Target sequence: MKITFNQQFDSERMRQYINQDPSVLHCHHYATLYTKLALDMQELQAPRLLSESMEEAMYTVFKKYFVCDNISSLQDKIKVTEEIFRLTGLGLLEIRFNSERGSAVMKHSHLDEGWIKKWGHAKHPVNFTGQGYIAAAFAVISDEWIGSYEVKEIKSIVCGDSFSEFSVQKKDGRN

Starting nanobody: EVQLVESGGGVVQPGGSLRLSCVASRIPISLLRMAWYRQTPGNQRDWLATILRSGDPYYADSVKGRFTVSRDNAKNTVYLQMNSLRPEDTALYYCRDSLYDYWGQGTLVTVSS

Computed backbone of the complex, before any changes:
């Protein structure tokens, strides 16, 4: 399925847009920097804050996309969330959707590969923004509200695994 | 430790309005995704609204169009504006943050003629 992925450059403001959202090109230094800062500040819940921030951003992006492009089928929703990851250069994402318990796999990951290039292998997974992305994807695919899914990276390229894998579980929305 | 304190509850006639406040201490709410819940007698807590760090709001169908959630980061406060109140809106109202999973103590809203 081809998806809408419109790039526009405003030469007056020197600003790039992807599907009308302001964007900027980054190398791995930016992604690994904010990830390392989050890891170093665990006492402030910075890894969770980073995941939730990505989740909020991508939930908004996906919801807007689904409305604007009339995306309603389960398979099309999955494909859109996978393709946006690929076309933005984040890596190769596969969503293995199940509304109660699912998973996701990244065979390539800009963040993890950049981390290895910059600091070498890690002892634990560090792709907190990937967790947020996947949480947003599951929420919009299932037509649930934001925060409905918990995502945990259980295998990681930075740890020496051949791919990264995320477990996904629907949260009980009640207290 | 984060503390959340709700206020603004009270007794109001059907069709009336109330504005609830939730003040956070010891953490800027700019770091928090905030939500409102309510609990009716004999029932579990129901989600009503969530406001993202961006200010983007989301609502349960039961209150959409009647309730408005907002935030004022400078005052470290989240609001729930409740309009067109009905007797079934009578409940104890809570705010909650998603980062630390803290709850407030609640503020009582009674809608009766």
């Amino acid at each position: 399925m081809k998806i809408t992925f419109n790039q526009q450059f405003d030469s007056e403001r020197m600003r790039q847009y992807i599907n009308q959202d302001p964007s900027v090109l980054h190398c791995h230094h930016y992604a690994t920097l904010y990830t390392k800062l989050a890891l170093d500040m665990q006492e402030l819940q910075a890894p969770r804050l980073l995941s939730e921030s990505m989740e909020e951003a991508m939930y908004t992006v996906f919801k807007k996309y689904f409305v604007c492009d009339n995306i309603s089928s389960l398979q099309d929703k999955i494909k859109v969330t996978e393709e946006i990851f690929r076309l933005t250069g984040l890596g190769l994402l596969e969503i293995r959707f199940n509304s109660e318990r699912g998973s996701a796999v990244m065979k390539h990951s800009h963040l993890d590969e950049g981390w290895i290039k910059k600091w070498g292998h890690a002892k634990h997974p560090v792709n907190f923004t990937g967790q947020g992305y996947i949480a947003a994807a599951f929420a919009v695919i299932s037509d649930e509200w934001i925060g409905s899914y918990e995502v945990k990276e259980i295998k990681s390229i930075v740890c020496g695994d051949s791919f990264s894998e995320f477990s996904v579980q629907k949260k009980d929305g009640r207290n | 430790e984060v503390q959340l304190v709700e206020s603004g509850g009270g007794v109001v006639q059907p069709g009336g309005s109330l504005r609830l406040s939730c003040v956070a201490s010891r953490i800027p709410i700019s770091l928090l995704r905030m939500a409102w819940y309510r609990q009716t007698p004999g029932n579990q807590r129901d989600w009503l609204a969530t406001i993202l760090r961006s200010g983007d709001p989301y609502y349960a169908d039961s209150v959409k169009g009647r309730f408005t959630v907002s935030r004022d980061n400078a005052k470290n406060t989240v609001y729930l504006q409740m309009n067109s109140l009905r007797p079934e809106d009578t409940a104890l109202y809570y705010c909650r943050d998603s980062l630390y999973d803290y709850w407030g103590q609640g503020t009582l809203v009674t809608v009766s003629s």

The target is a 4-vinyl reductase (4VR) domain-containing protein from Spirochaetota. Its site combines a helical stretch, carrying Arg48, Leu49, Glu52, Glu55, Glu56 and Tyr59, with loop residues including Gln45, Trp145 and Ile146. Both chains are numbered sequentially, without an antibody numbering scheme. All structures and binding effects here are computed estimates that only experiments could confirm.

Each trial makes replacements in the nanobody's parent sequence, meaning the best design so far, and is compared with it.

What happens when trial 1 makes P57I and Y58F in CDR2?

Result: The predicted effect is positive, and both replacements enter the parent sequence. Phe58 rests against target Tyr59 as tyrosine did, suggesting that the ring suffices without its hydroxyl. Position 57 has no lasting contact before or after. Elsewhere, binder Leu99 loses a backbone hydrogen bond to target Arg48, and binder Arg96 now lies near that same positive residue. These contacts do not explain the gain.

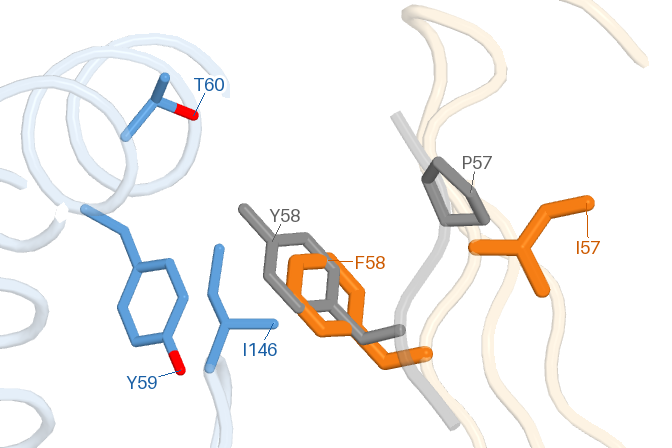
Y58F and P57I near target Tyr59, Thr60 and Ile146, with old side chains gray, new ones orange and target residues blue. Throughout, dashed lines are the polar contacts of just the one model drawn; the text follows the consensus of the predictions, so the two can differ.

How does trial 2 fare with R53E in CDR2 and L99T and Y100N in CDR3?

Result: It falls far behind in the prediction, with no reliable placement on the target. Binder Arg53 formed salt bridges with target Glu52 and Glu56, which a glutamate would probably repel. Binder Leu99 and Tyr100 both leaned on target Gln45, so their replacements may also contribute.

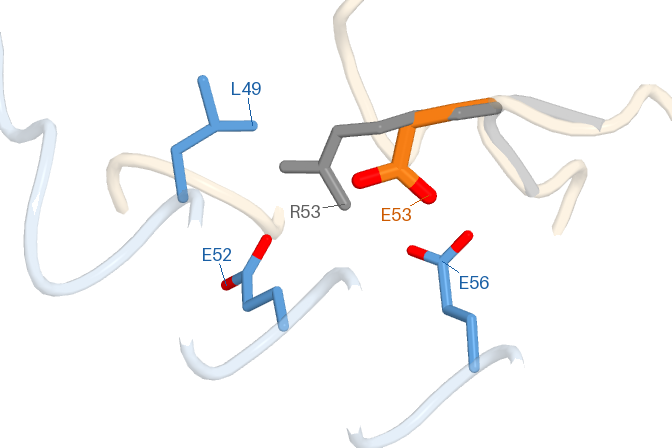
R53E overlaid on the parent's pose, beside target Leu49, Glu52 and Glu56.

What do R33Y in CDR1 and L52F in CDR2 do in trial 3?

Result: The variant is expected to be a much weaker binder, and its position is uncertain. Binder Arg33 paired with target Glu55 and Glu56, while Leu52 nestled against target Glu56 and Ile146. The rings remove a charge and may crowd this patch, though their effects cannot be separated.

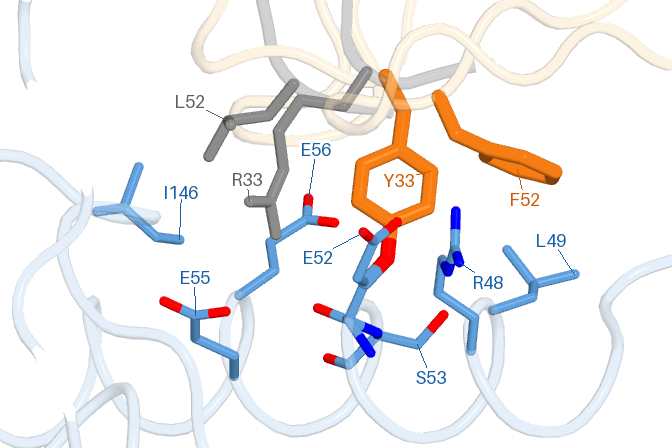
R33Y and L52F near target Glu52, Glu55, Glu56 and Ile146.

What does R33V do alone in trial 4?

Result: It underperforms badly in silico, leaving no dependable complex. Short, neutral valine cannot reproduce arginine's salt bridges or its hydrogen bond to the backbone of target Glu52, which likely explains the loss.

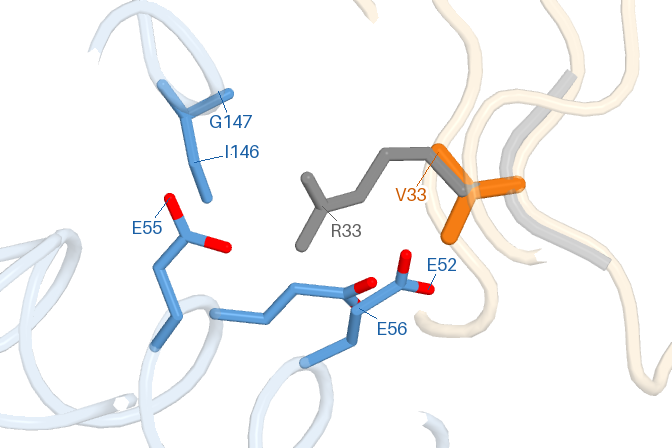
R33V overlaid on the parent's pose, facing target Glu52, Glu55 and Glu56.

How does L52Y perform in trial 5?

Result: The predicted effect is strongly negative, and the binding mode is unresolved. Leucine's place against target Glu56 and Ile146 appears to require a particular size and shape, which tyrosine lacks.

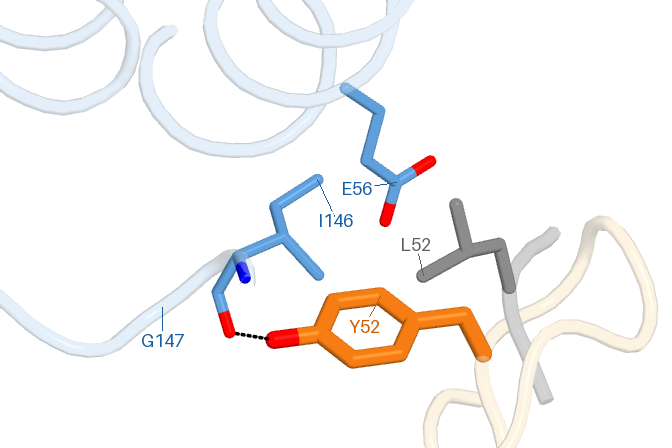
L52Y beside target Glu56, Ile146 and Gly147.

What follows from L52Q, with R96A and S98G in CDR3, in trial 6?

Result: This design is far inferior by the score and cannot be placed with confidence. Alanine removes the positive charge near target Arg48. However, glutamine puts a polar group where leucine met target Ile146, and glycine lacks the hydroxyl with which binder Ser98 could bond to target Glu52. No single cause stands out.

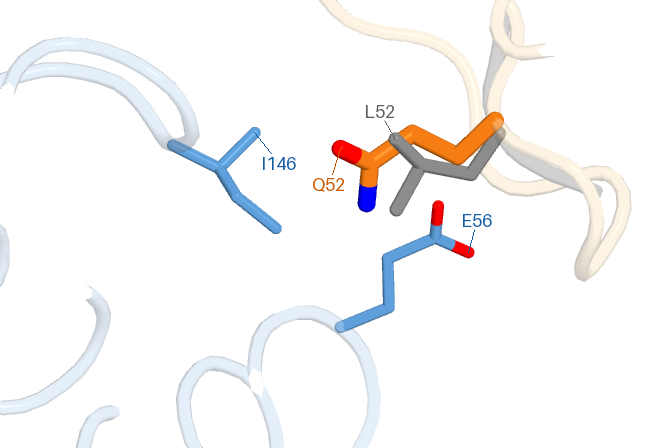
L52Q overlaid on the parent's pose, near target Glu56 and Ile146.

Where do R96Y and S98E take the design in trial 7?

Result: It comes out far behind in the prediction, without a trustworthy pose. Tyrosine removes the like charge near target Arg48, but glutamate puts an acid where serine hydrogen-bonded to acidic target Glu52. This trial alone cannot apportion the loss.

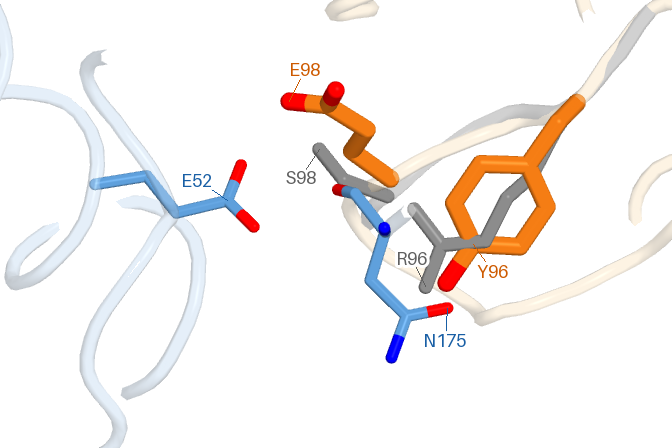
S98E and R96Y overlaid on the parent's pose, with target Glu52 and Asn175.

What is the effect of R53F in trial 8?

Result: Much weaker binding is expected, and no convincing complex emerges. Phenylalanine could in principle cover target Leu49 as arginine did, but cannot form salt bridges with target Glu52 and Glu56. Nonpolar contact alone seems insufficient.

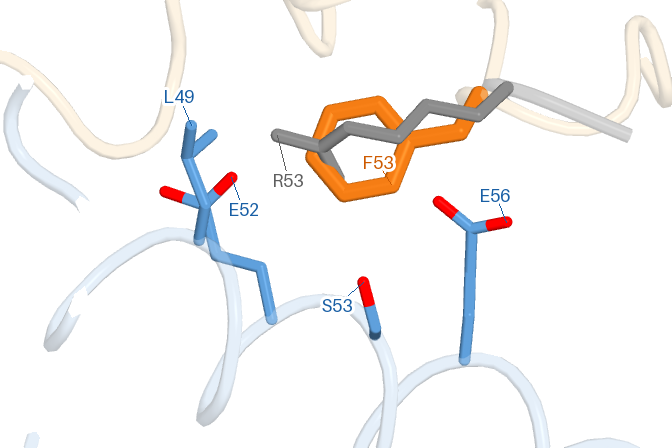
R53F among target Leu49, Glu52, Ser53 and Glu56.

How does R33K compare in trial 9?

Result: It is far inferior by the score, with no settled pose. Lysine keeps the positive charge, so the target's glutamates probably also need arginine's reach and its flat guanidinium group, which can donate hydrogen bonds in several directions.

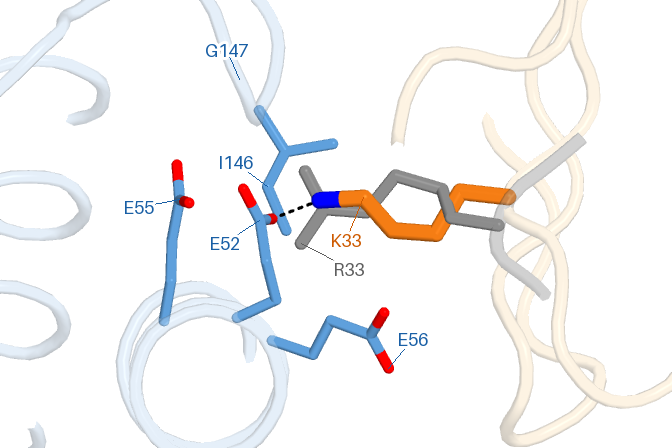
R33K facing target Glu52, Glu55 and Glu56.

What does R96Y do alone in trial 10?

Result: It greatly outperforms the parent sequence in silico and is carried forward. Tyr96 hydrogen-bonds to target Lys171, and the likely repulsion from target Arg48 is gone. Binder Arg33 trades its hydrogen bond to the backbone of target Glu52 for a salt bridge with that residue, while binder Thr50 settles against target Ile146. Because trial 7 differed only by S98E, that replacement accounts for its loss.

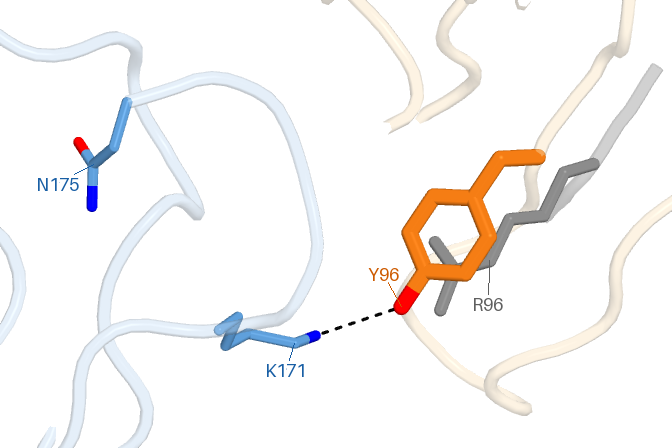
R96Y beside target Lys171 and Asn175.

What happens with L31A and R33G, both in CDR1, in trial 11?

Result: The predicted effect is sharply negative, and the pose becomes uncertain. Binder Leu31 only grazed target Leu49, whereas Arg33 bridged target Glu52, Glu55 and Glu56. Losing the arginine is the likelier cause.

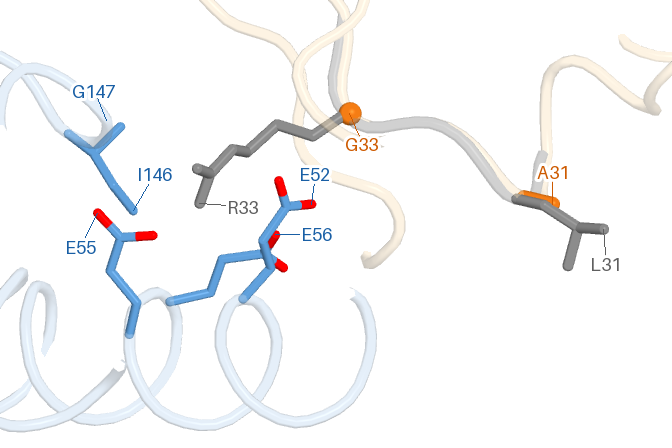
R33G and L31A overlaid on the parent's pose, near target Glu52, Glu55 and Glu56.

How do T50M, R53K and S98G fare in trial 12?

Result: They leave the design far behind in the prediction, with no reliable fit. Methionine adds bulk where threonine met target Ile146, lysine may not reproduce arginine's pairing with target Glu52 and Glu56, and glycine drops serine's bond to Glu52. Any of these could matter.

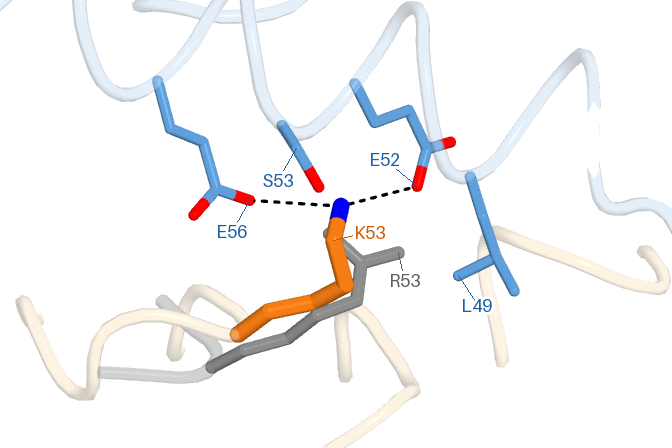
R53K near target Leu49, Glu52 and Glu56.

What comes of S98I and D101R in CDR3 in trial 13?

Result: The variant underperforms heavily in silico and has no credible pose. Isoleucine cannot replace serine's hydrogen bond to target Glu52. Binder Asp101 has no persistent contact in this parent, but paired with target Arg48 in the starting design, so an arginine there might be repelled.

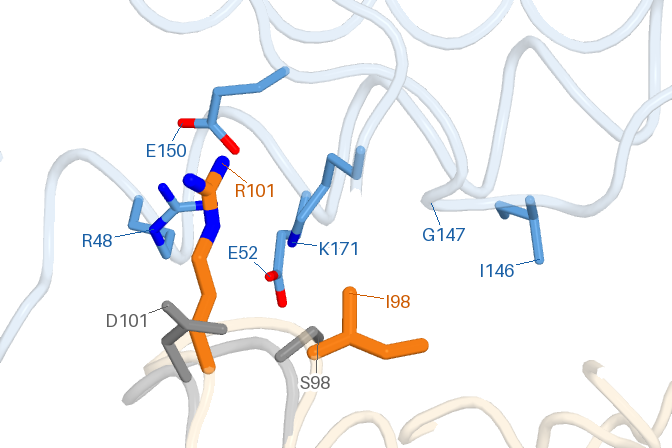
S98I and D101R overlaid on the parent's pose, near target Arg48, Glu52 and Lys171.

How do L31I, T50S and Y100H perform in trial 14?

Result: The design is expected to be a stronger binder, and all three join the parent sequence. Ile31 brushes target Leu49 as leucine did, while Ser50 and His100 touch target Ile146 and Gln45, respectively, more lightly than their predecessors. Binder Arg33 gains contact with target Ile146, and Arg53 gains a backbone hydrogen bond to target Glu56. Smaller side chains may let the arginines settle better, but no replacement can be credited individually.

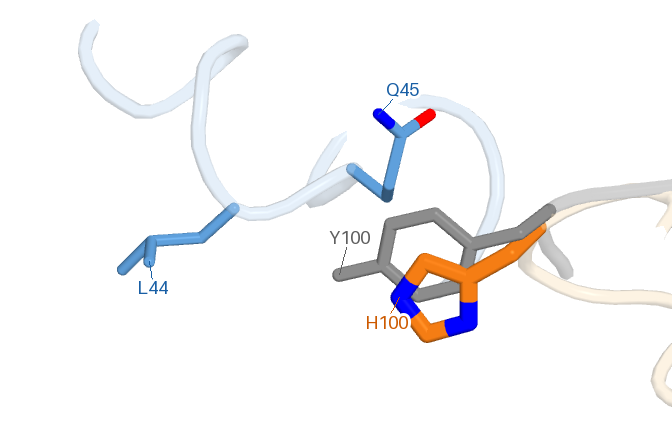
Y100H beside target Leu44 and Gln45.

What do S50T, R53W and L99F do in trial 15?

Result: The predicted effect is strongly negative, with no clear binding mode. Threonine was tolerated at position 50 earlier, so the rings are likelier causes. Tryptophan forfeits the salt bridges to target Glu52 and Glu56, and phenylalanine may fit poorly where leucine lay against target Gln45, Arg48 and Leu49.

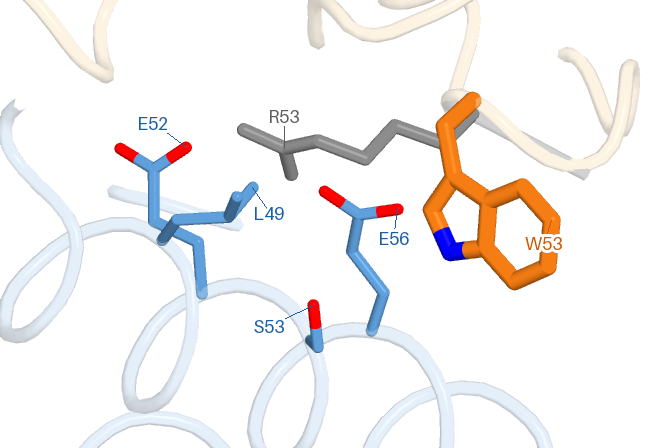
R53W overlaid on the parent's pose, near target Leu49, Glu52 and Glu56.

Where do R33T, L52N and R53H lead in trial 16?

Result: The combination is far inferior by the score and cannot be positioned reliably. Threonine and mostly neutral histidine are unlikely to sustain the arginines' salt bridges, and asparagine replaces leucine's nonpolar surface against target Ile146.

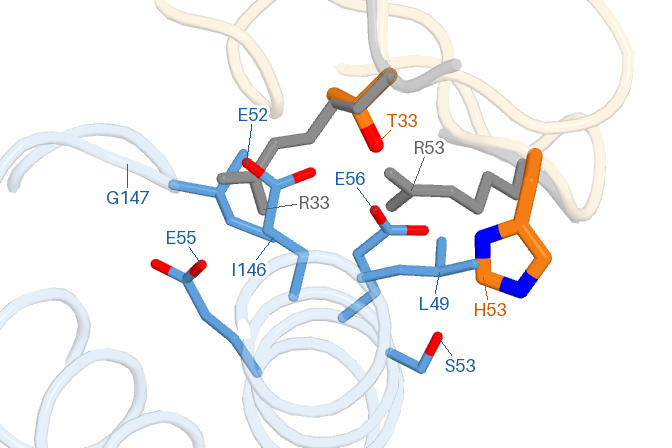
R33T and R53H overlaid on the parent's pose, facing target Glu52, Glu55 and Glu56.

How do R53T and L99K compare in trial 17?

Result: Far weaker binding is expected, and the pose is unresolved. Threonine lacks the charge and reach that served target Glu52 and Glu56, while lysine brings a positive charge to leucine's place beside target Arg48. Either could be responsible.

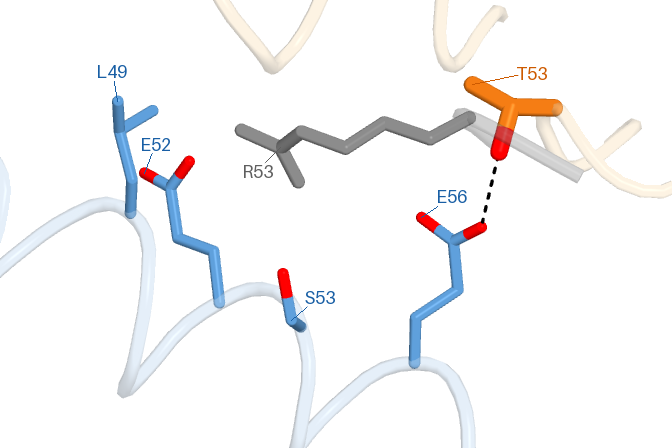
R53T beside target Leu49, Glu52 and Glu56.

What is the effect of R33Q in trial 18?

Result: It comes out far behind in the prediction, with no dependable placement. Glutamine can donate hydrogen bonds but is shorter and uncharged. Together with the lysine result, this suggests that the target's glutamates need both arginine's charge and its shape.

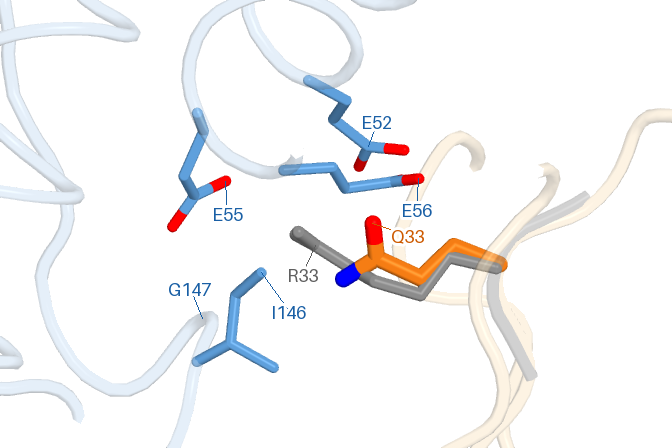
R33Q overlaid on the parent's pose, facing target Glu52, Glu55 and Glu56.

The best design is that of trial 14, carrying L31I, T50S, P57I, Y58F, R96Y and Y100H. It far outperforms the start in silico, with a confidently modelled interface.

Final nanobody: EVQLVESGGGVVQPGGSLRLSCVASRIPISILRMAWYRQTPGNQRDWLASILRSGDIFYADSVKGRFTVSRDNAKNTVYLQMNSLRPEDTALYYCYDSLHDYWGQGTLVTVSS

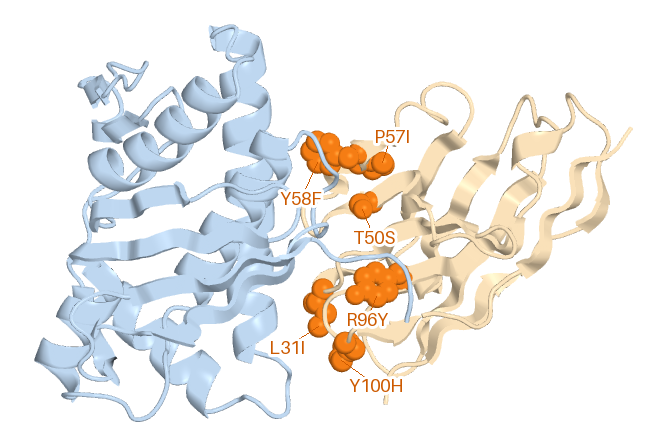
The final complex, with the target pale blue, the binder pale orange and side chains that differ from the start shown as orange spheres.

Against this target, the predictions favor arginines at binder positions 33 and 53, meeting the acidic patch of Glu52, Glu55 and Glu56. They favor leucine at 52 against target Ile146 and a small hydrogen-bonding serine at 98 beside target Glu52. Leu99 covers target Gln45, Arg48 and Leu49, though it was never varied alone. At 96, neutral tyrosine is strongly preferred to arginine. Around this core, binder Phe58 meets target Tyr59, framework Tyr37 and Trp47 engage target Trp145, and framework Arg45 rests on target Gly173.

Positions 31, 50, 57, 58 and 100 leave some room for adjustment. The predictions argue against replacing either key arginine, even with lysine at 33, and against an aromatic ring at 52, an acid at 98 or a positive charge near target Arg48.